Interviewer: Which two sequences do we start from?

Designer: The target is a cysteine hydrolase from Alphaproteobacteria, possibly one domain of it: MNRCMIVVDMQNYFRPGPGMVAQINQLAATMPTCATLFVHDEQQVPLVKFGRTPPQDSTTMISAMATFPKPGFGIPAQALEWLKKQQPDEVLVAGCHTDANLLAAGFSLFNAGMRPAVLPQLCFGNDWYMHTVTTGVWEREIGKVYQSAAELQFGSL
The binder is a 67-residue minibinder: QDVDDIEFKDDEEVEDRILYLLDRQEEAGMISEYLIDNILDQLDAGELDFDELLDIARFVYNNSLKQ

Here is the predicted structure of the unmutated complex.
Amino acid sequence: MNRCMIVVDMQNYFRPGPGMVAQINQLAATMPTCATLFVHDEQQVPLVKFGRTPPQDSTTMISAMATFPKPGFGIPAQALEWLKKQQPDEVLVAGCHTDANLLAAGFSLFNAGMRPAVLPQLCFGNDWYMHTVTTGVWEREIGKVYQSAAELQFGSL
Amino acid sequence: QDVDDIEFKDDEEVEDRILYLLDRQEEAGMISEYLIDNILDQLDAGELDFDELLDIARFVYNNSLKQ
Repeated sequence: MNRCMIVVDMQNYFRPGPGMVAQINQLAATMPTCATLFVHDEQQVPLVKFGRTPPQDSTTMISAMATFPKPGFGIPAQALEWLKKQQPDEVLVAGCHTDANLLAAGFSLFNAGMRPAVLPQLCFGNDWYMHTVTTGVWEREIGKVYQSAAELQFGSL
Repeated sequence: QDVDDIEFKDDEEVEDRILYLLDRQEEAGMISEYLIDNILDQLDAGELDFDELLDIARFVYNNSLKQ
């Protein structure tokens, strides 16, 4: 299997667990990996107008081959182009938040004709119930949900 | 130990298991500070039934990278 990874918004602002960051970085060393960053631009996506607090950093915690800033949800065009150049059989999606940007990334990749997959243990959100529900939505609407890191490794054979 | 393999006798035993699993996940750095606070706030509110407590316990258990 030719797999690549996109890691969504792993920034200090979102306070990811350091063990999860380490696990994602270990996995990133085994396949082509890019990362997105949530970098606010009120003119493109008016978060402040809608009462939202924008992220206040612009540095990824991930050792990725390429990094792509975005002002909002979904996958920026440059990241989609980078992923397509890898000619992947599957795109593994990791990062945050499971029920927001990560879900939007899943649909963006699906709409682009890719095969998005997720390992929920490498994803997080701020609400346990919403994370659990979103994992179910992903399996139903988007693509493969791996149950463990062991399953992920067997799926790459 | 998988939560589904444990015979809990009451809500307190499930809550104790949740707290144990949270501590293990926090030590491993696999669970965010915000998510820990979300779960602890729900436990402190005291309005969850046995099945809802089990669902939280299952979530925290499955939040690990299983073998």

Interviewer: Where does the binder sit, and how is its effect judged?

Designer: Every structure here is a model, and every verdict on binding is a computed prediction, not a measurement. The site combines the target's helical residues P18 to Q23, its loop from L119 to D127, and W128 and H131 just beyond. In the starting model, the binder's G29 pairs backbone to backbone with the target's G19 and M20, and M30 packs beside them. The binder's helices 2 and 3 close around the target's W128, E33 forms a salt bridge with the target's R15, and L65 covers Q23, Q121 and L122.

Interviewer: Trial 1 is G29A/I39M/L65Q, touching a loop, helix 2 and the tail. What happens?

Designer: It ranks far worse than the starting design, which remains the current lead. The model no longer settles on a trustworthy placement, so no new contacts can be read. Before, G29 pairs with G19 and M20, I39 packs on W128, and L65 covers Q23, Q121 and L122. Polar Q65 probably suits that greasy contact poorly, but the three replacements can't be separated.

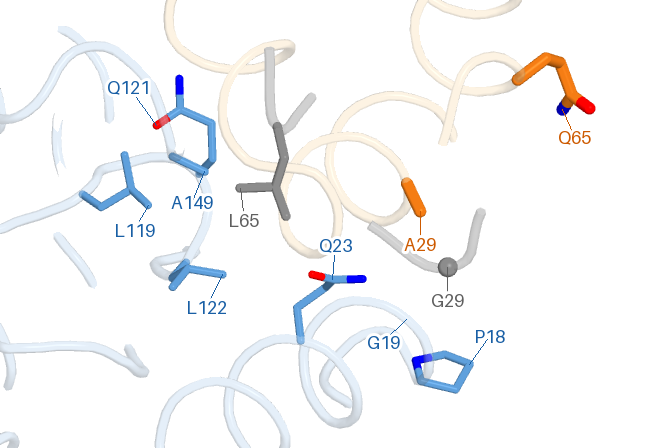
Trial 1's L65Q and G29A laid onto the earlier pose, with old side chains gray, new ones orange, and the target's G19, Q23, Q121 and L122 in blue. These views use one predicted model apiece and draw its polar contacts as dashes; the description keeps to bonds found in a majority of the models.

Interviewer: Trial 2 tries L35Y/N38A on helix 2 and I56E on helix 3. How does it fare?

Designer: It is predicted to be strongly harmful, and the current lead stands. Again there is no dependable pose. L35 packs on the target's D127 and W128, the N38 side chain hydrogen-bonds to the backbone of W128, and I56 also packs on W128. A likely factor is that E56 puts charge where a greasy side chain meets an aromatic ring, while A38 cannot make N38's side-chain bond.

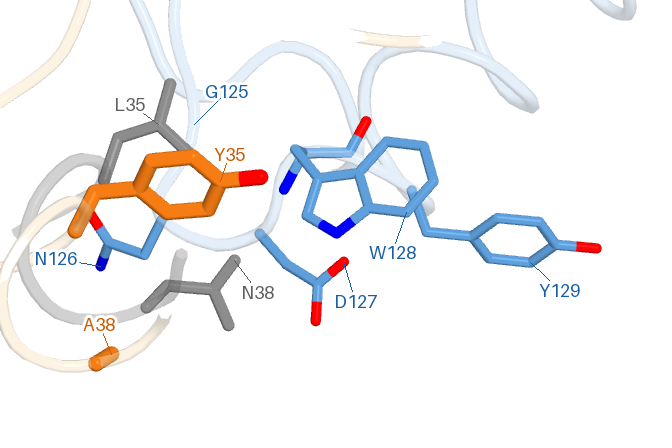
Trial 2's L35Y and N38A laid onto the earlier pose, near the target's N126, D127 and W128.

Interviewer: Trial 3 is G29W/M30F in the loop, with N62S on helix 3. The effect?

Designer: The variant is a far poorer predicted binder, so nothing carries forward. The lead's G29 pairs with G19 and M20, M30 packs on G19, M20 and Q23, and the backbone of N62 bonds to Q121. None of this can be followed into the variant, whose placement is unreliable. W29 is much larger than glycine, so crowding is a reasonable suspicion.

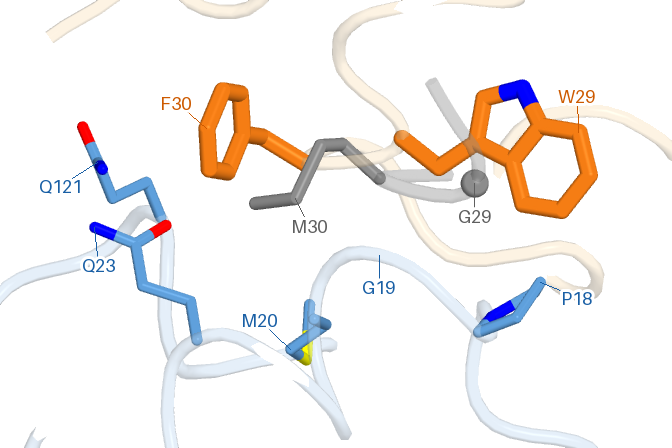
Trial 3's M30F and G29W near the target's G19, M20 and Q23.

Interviewer: Trial 4 pairs E33W on helix 2 with D55F on helix 3. What is the verdict?

Designer: This pair is predicted to destabilize the complex badly, and the current lead is kept. E33 has a salt bridge with the target's R15, and D55 packs on W128. Tryptophan has no charge to offer R15, which may contribute, but the uncertain pose leaves the two replacements' shares unknown.

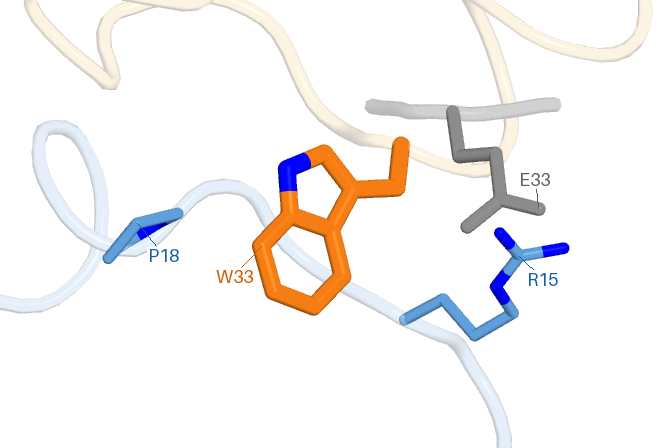
Trial 4's E33W near the target's R15 and P18.

Interviewer: Trial 5 makes F59M/S64T on helix 3 and Q67S in the tail. Where does that leave the design?

Designer: Far worse in the ranking, with the current lead unchanged. F59 packs on the target's W128 and H131, whereas S64 and Q67 only graze Q121 and S148. Methionine is greasy but not aromatic, so losing ring-to-ring contact may matter most. That is only an inference, since the model gives no reliable pose.

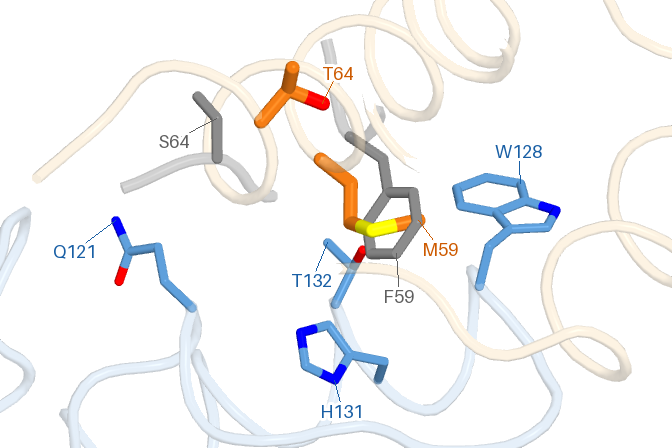
Trial 5's F59M and S64T near the target's Q121, W128 and H131.

Interviewer: Trial 6 combines A28T at the end of helix 1 with E33S/N38Y on helix 2. The outcome?

Designer: It ranks worse, though this time the pose is readable; the current lead stays. S33 loses the salt bridge to the target's R15, as an uncharged side chain must. Y38 gives up N38's bond to the backbone of W128, but packs on D127 and W128 and hydrogen-bonds to D127. T28 grazes G19 just as A28 does. The new tyrosine contacts evidently don't make up the difference.

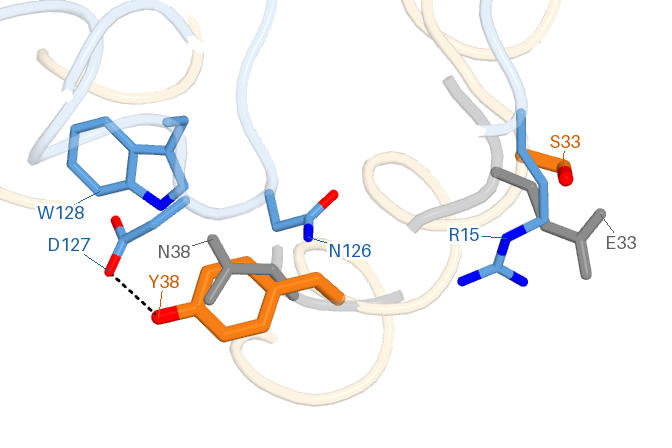
Trial 6's N38Y and E33S near the target's R15, N126, D127 and W128.

Interviewer: Trial 7 brings I31F in the loop, N38L on helix 2 and F59L on helix 3. Does the model accept them?

Designer: No, they are predicted to bind much more weakly, and none is carried forward. I31 merely skims the target's G17, N38 bonds to the backbone of W128, and F59 packs on W128 and H131. L38 has no polar group for that bond, and L59 has no ring, which may explain part of the drop. The pose is too uncertain to say more.

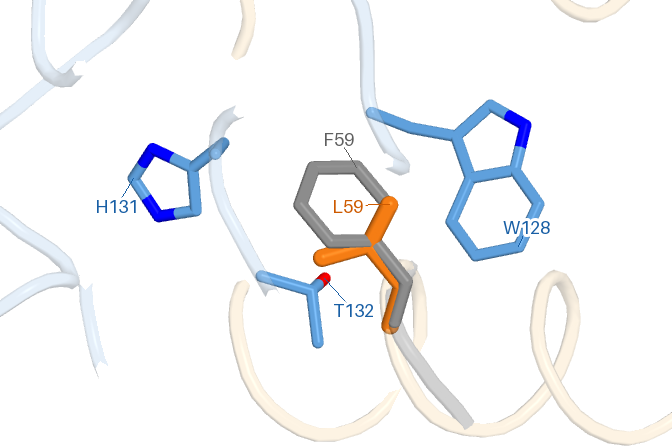
Trial 7's F59L laid onto the earlier pose, near the target's W128, H131 and T132.

Interviewer: Trial 8 replaces two neighbours near the end of helix 3, N62D/N63Y. What do they do?

Designer: Together they are predicted to be helpful, and both enter the current lead. D62 loses N62's backbone bond to the target's Q121 and only brushes it. N63 had little contact; Y63 packs on M20 and Q121, and its side chain bonds to the backbone of C123. The larger side chain, both aromatic and polar, plausibly drives the gain, though the pair is untested apart.

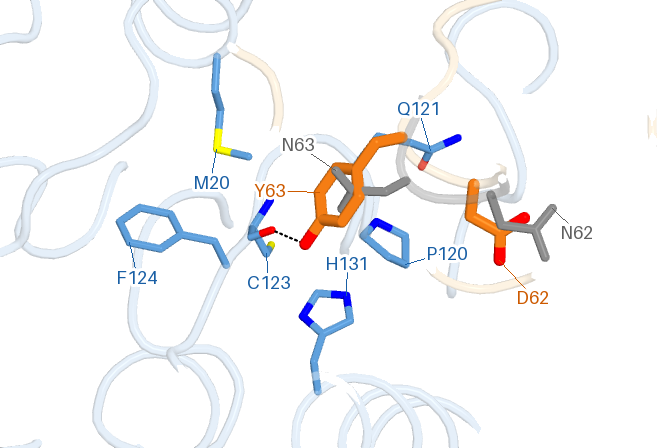
Trial 8's N63Y and N62D near the target's M20, Q121 and C123.

Interviewer: Trial 9 builds on that with D11N/A28L on helix 1 and S64E on helix 3. What follows?

Designer: The design ranks better again, and all three replacements join the current lead. Their own contacts don't explain it: positions 11 and 64 have no steady contact before or after, and L28 grazes the target's G19 as A28 did. Elsewhere, Y63 gains side-chain bonds to the backbone of P120 and to H131, while N38 loses its bond to the backbone of W128.

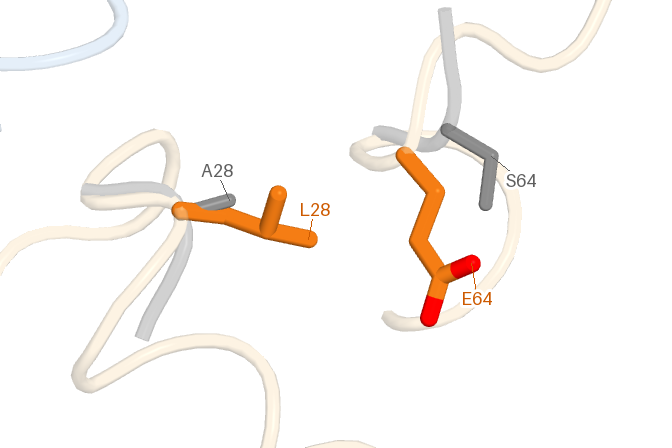
Trial 9's A28L and S64E, with no target residue close enough to be drawn.

Interviewer: Trial 10 is Y34A/Q42N on helix 2 with L54K on helix 3. Is the lead affected?

Designer: Yes, the trio is predicted to stabilize the complex further and becomes part of the current lead. Y34 packs on the target's N126, but A34 only skims it; Q42 bonds to W128, but N42 merely grazes it. K54, like L54, has no steady contact. In exchange, the unchanged N38 now packs on N126 and D127 and regains its bond to the backbone of W128. The smaller A34 may leave it room, but the trio isn't separated.

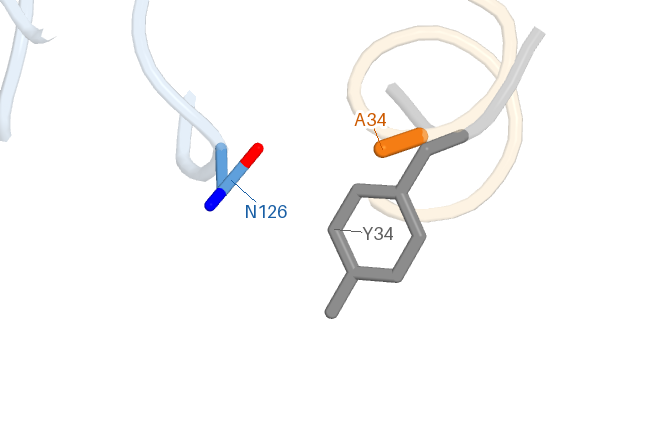
Trial 10's Y34A near the target's N126.

Interviewer: Trial 11 makes small-looking changes: S32A in the loop, I56L and D62E on helix 3. The result?

Designer: A far worse ranking, so the current lead holds. S32 lightly touches the target's R15, G17, F124 and G125, I56 packs on W128, and D62 now packs on Q121. I56L keeps the greasy character and D62E keeps the charge, so simple chemistry doesn't account for the size of the loss, and the variant has no reliable pose to consult.

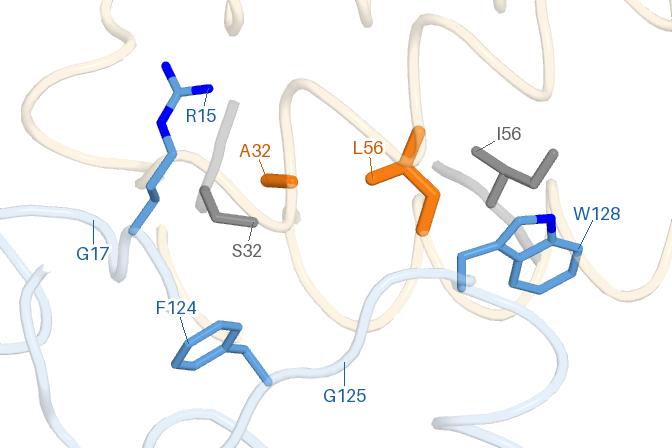
Trial 11's S32A and I56L laid onto the earlier pose, near the target's R15, F124, G125 and W128.

Interviewer: Trial 12 is L35S on helix 2 with D62N/Y63L on helix 3. How does it compare?

Designer: It is a poorer predicted binder than the current lead, which stays. S35 swaps packing on the target's D127 and W128 for a side-chain bond to the backbone of G125. L63 loses every hydrogen bond Y63 makes, to H131 and the backbones of P120 and C123, and only brushes Q121, as does N62. New packing by A34 on N126 and by L65 on L119 and A149 doesn't compensate. Leucine's lack of a polar group probably counts here.

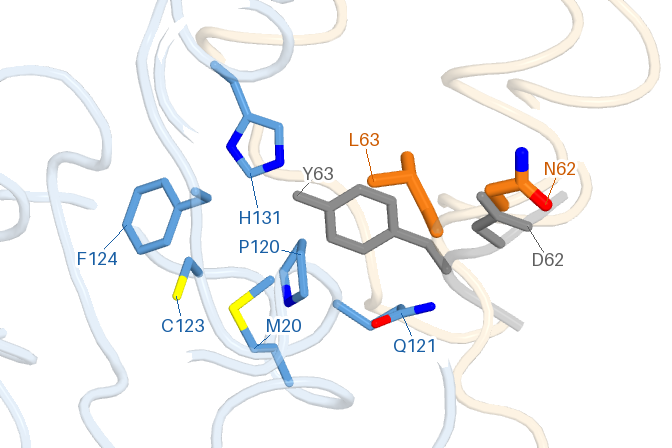
Trial 12's Y63L and D62N near the target's M20, P120, Q121, C123 and H131.

Interviewer: Trial 13 turns to D62A on helix 3 and L65K/Q67V in the tail. And the prediction?

Designer: These replacements are predicted to be harmful, and the current lead is retained. A62 only grazes the target's Q121, where D62 packs. L65 loses its packing on Q23 and Q121, leaving K65 with a backbone bond to Q121. V67 packs on A149 instead of A150. Trading a greasy side chain for a charged one at 65 may be costly.

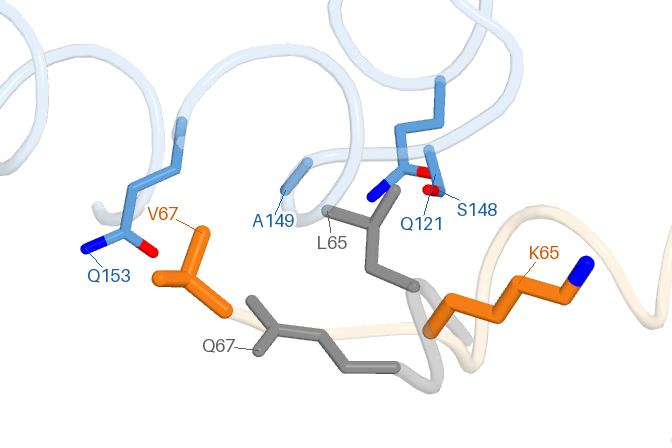
Trial 13's Q67V and L65K, with the old binder laid onto the new pose, near the target's Q121, S148 and A149.

Interviewer: Trial 14 sets L35N on helix 2, D55E on helix 3 and L65A in the tail. What comes of it?

Designer: It ranks far worse and changes nothing in the current lead. L35 packs on the target's D127 and W128, D55 on W128, and L65 on Q23 and Q121. N35 is polar and A65 is small, so both probably offer less greasy surface. With no trustworthy pose, D55E's part remains unclear.

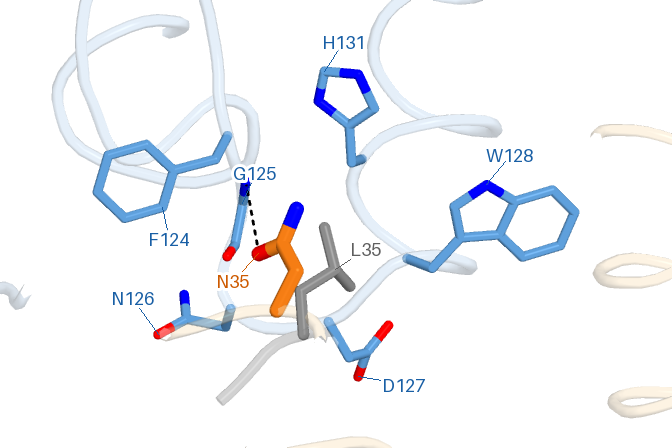
Trial 14's L35N near the target's G125, D127, W128 and H131.

Interviewer: Trial 15 has E26D on helix 1, L35T on helix 2 and D49S in a loop. What is predicted?

Designer: Much weaker binding, so the current lead survives. Positions 26 and 49 have no steady contact either way. T35 still packs on the target's W128 but loses D127; N38 stops packing on N126, and D62 exchanges its packing on Q121 for a backbone bond. Threonine's smaller greasy surface may hurt, yet these modest shifts don't fully explain so large a drop.

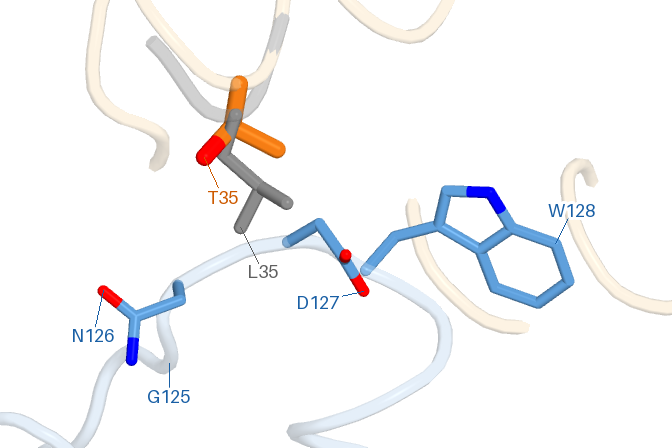
Trial 15's L35T near the target's N126, D127 and W128.

Interviewer: Trial 16 puts S32W in the loop and D55F/Y63I on helix 3. Its standing?

Designer: Far below the current lead, which is kept. S32 has only light contacts, D55 packs on the target's W128, and Y63 packs on M20 and Q121 while bonding to H131 and the backbones of P120 and C123. Isoleucine can't make those side-chain bonds, a plausible contribution, but the uncertain pose hides the rest.

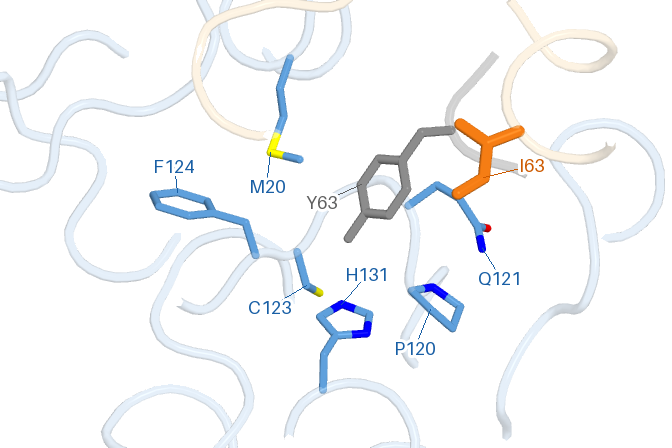
Trial 16's Y63I laid onto the earlier pose, near the target's M20, P120, Q121, C123 and H131.

Interviewer: Trial 17 is I31S in the loop, N38Y on helix 2 and E52R on helix 3. What does the model say?

Designer: It predicts a strongly harmful combination, and the current lead goes on unchanged. N38 is well used by now: it packs on the target's N126 and D127 and bonds to D127 and the backbone of W128. Bulkier tyrosine may not fit that arrangement. I31 and E52 make only slight contacts, and no reliable pose shows how the blame divides.

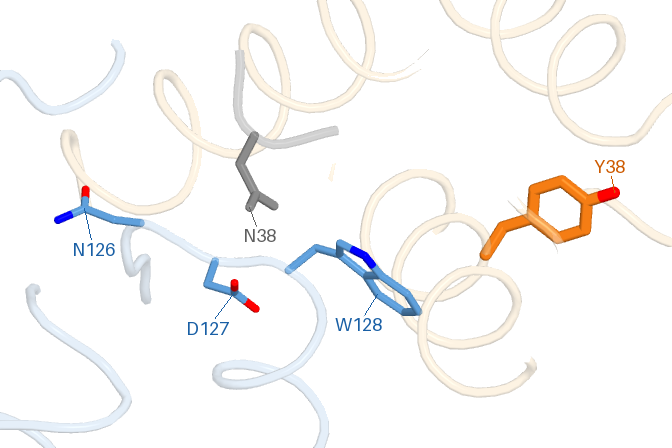
Trial 17's N38Y laid onto the earlier pose, near the target's N126, D127 and W128.

Interviewer: Trial 18 changes two neighbours on helix 3, D55S/I56W. Where does it land?

Designer: Far lower in the ranking, leaving the current lead in place. Both original residues pack on the target's W128. W56 is greasy but much larger than isoleucine, so crowding is possible. The pose is not dependable, and the pair can't be split.

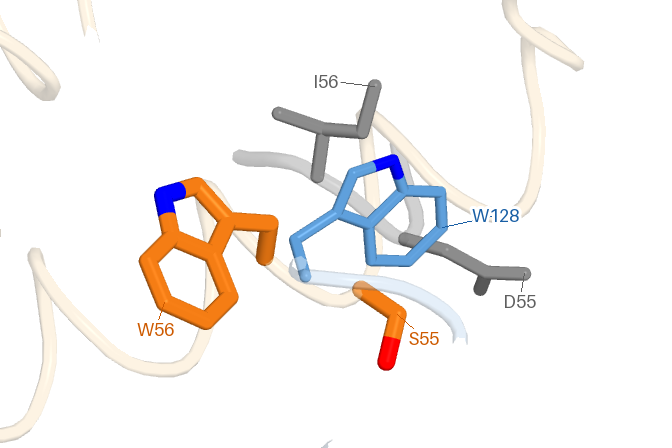
Trial 18's I56W and D55S laid onto the earlier pose, near the target's W128.

Interviewer: Trial 19 is L28K on helix 1 with E33D on helix 2. What changes?

Designer: Almost nothing: the pair is predicted to be harmless, ranking about level, and the current lead is not replaced. K28 grazes the target's G19 just as L28 does. E33 has lost its steady contact in this lead, while D33 makes a salt bridge with R15. That bridge brings no visible predicted gain, perhaps because it sits in a part of the interface that adds little.

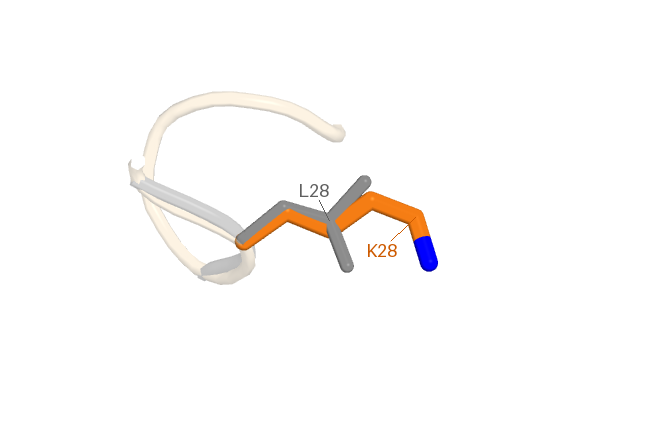
Trial 19's L28K, with no target residue close enough to be drawn.

Interviewer: With the trials finished, which design is best?

Designer: The lead from trial 10, which ranks far better than the start and has a confident predicted interface. It carries N62D/N63Y, D11N/A28L/S64E and Y34A/Q42N/L54K: QDVDDIEFKDNEEVEDRILYLLDRQEELGMISEALIDNILDNLDAGELDFDELKDIARFVYDYELKQ

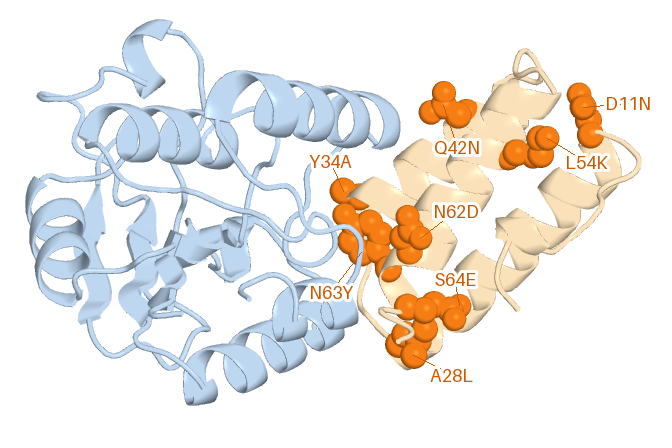
The whole final complex, with the target pale blue, the binder pale orange, and the side chains that differ from the start shown as orange spheres.

Interviewer: What does this target want from a binder?

Designer: The predictions favor a greasy, well-fitted grip on the target's W128, with polar contacts around it. At 35, leucine outranks Y, S, N and T; at 56, isoleucine outranks E, L and W; at 59, phenylalanine outranks M and L. I39 and M30 look worth keeping, on one trial each. D55 is best left alone, since F, E and S all come with large losses, for reasons the contacts don't show.

At 38, asparagine serves the target's D127 and the backbone of W128 better than A, L or Y. At 63, tyrosine is the clearest addition: it packs on M20 and Q121 and reaches polar partners, which L and I cannot do. Aspartate at 62 looks preferable to E, N or A. Keep glycine at 29, where A and W both accompany large losses, and leucine at 65, where Q, K and A all do worse.

The salt bridge to R15 seems optional, although tryptophan or serine at 33 appears in losing combinations. Avoid polar or charged replacements facing W128, and bulky ones in tight spots. Nearly all these changes are tested in groups, so each lesson about a single position is a lean, not a proof.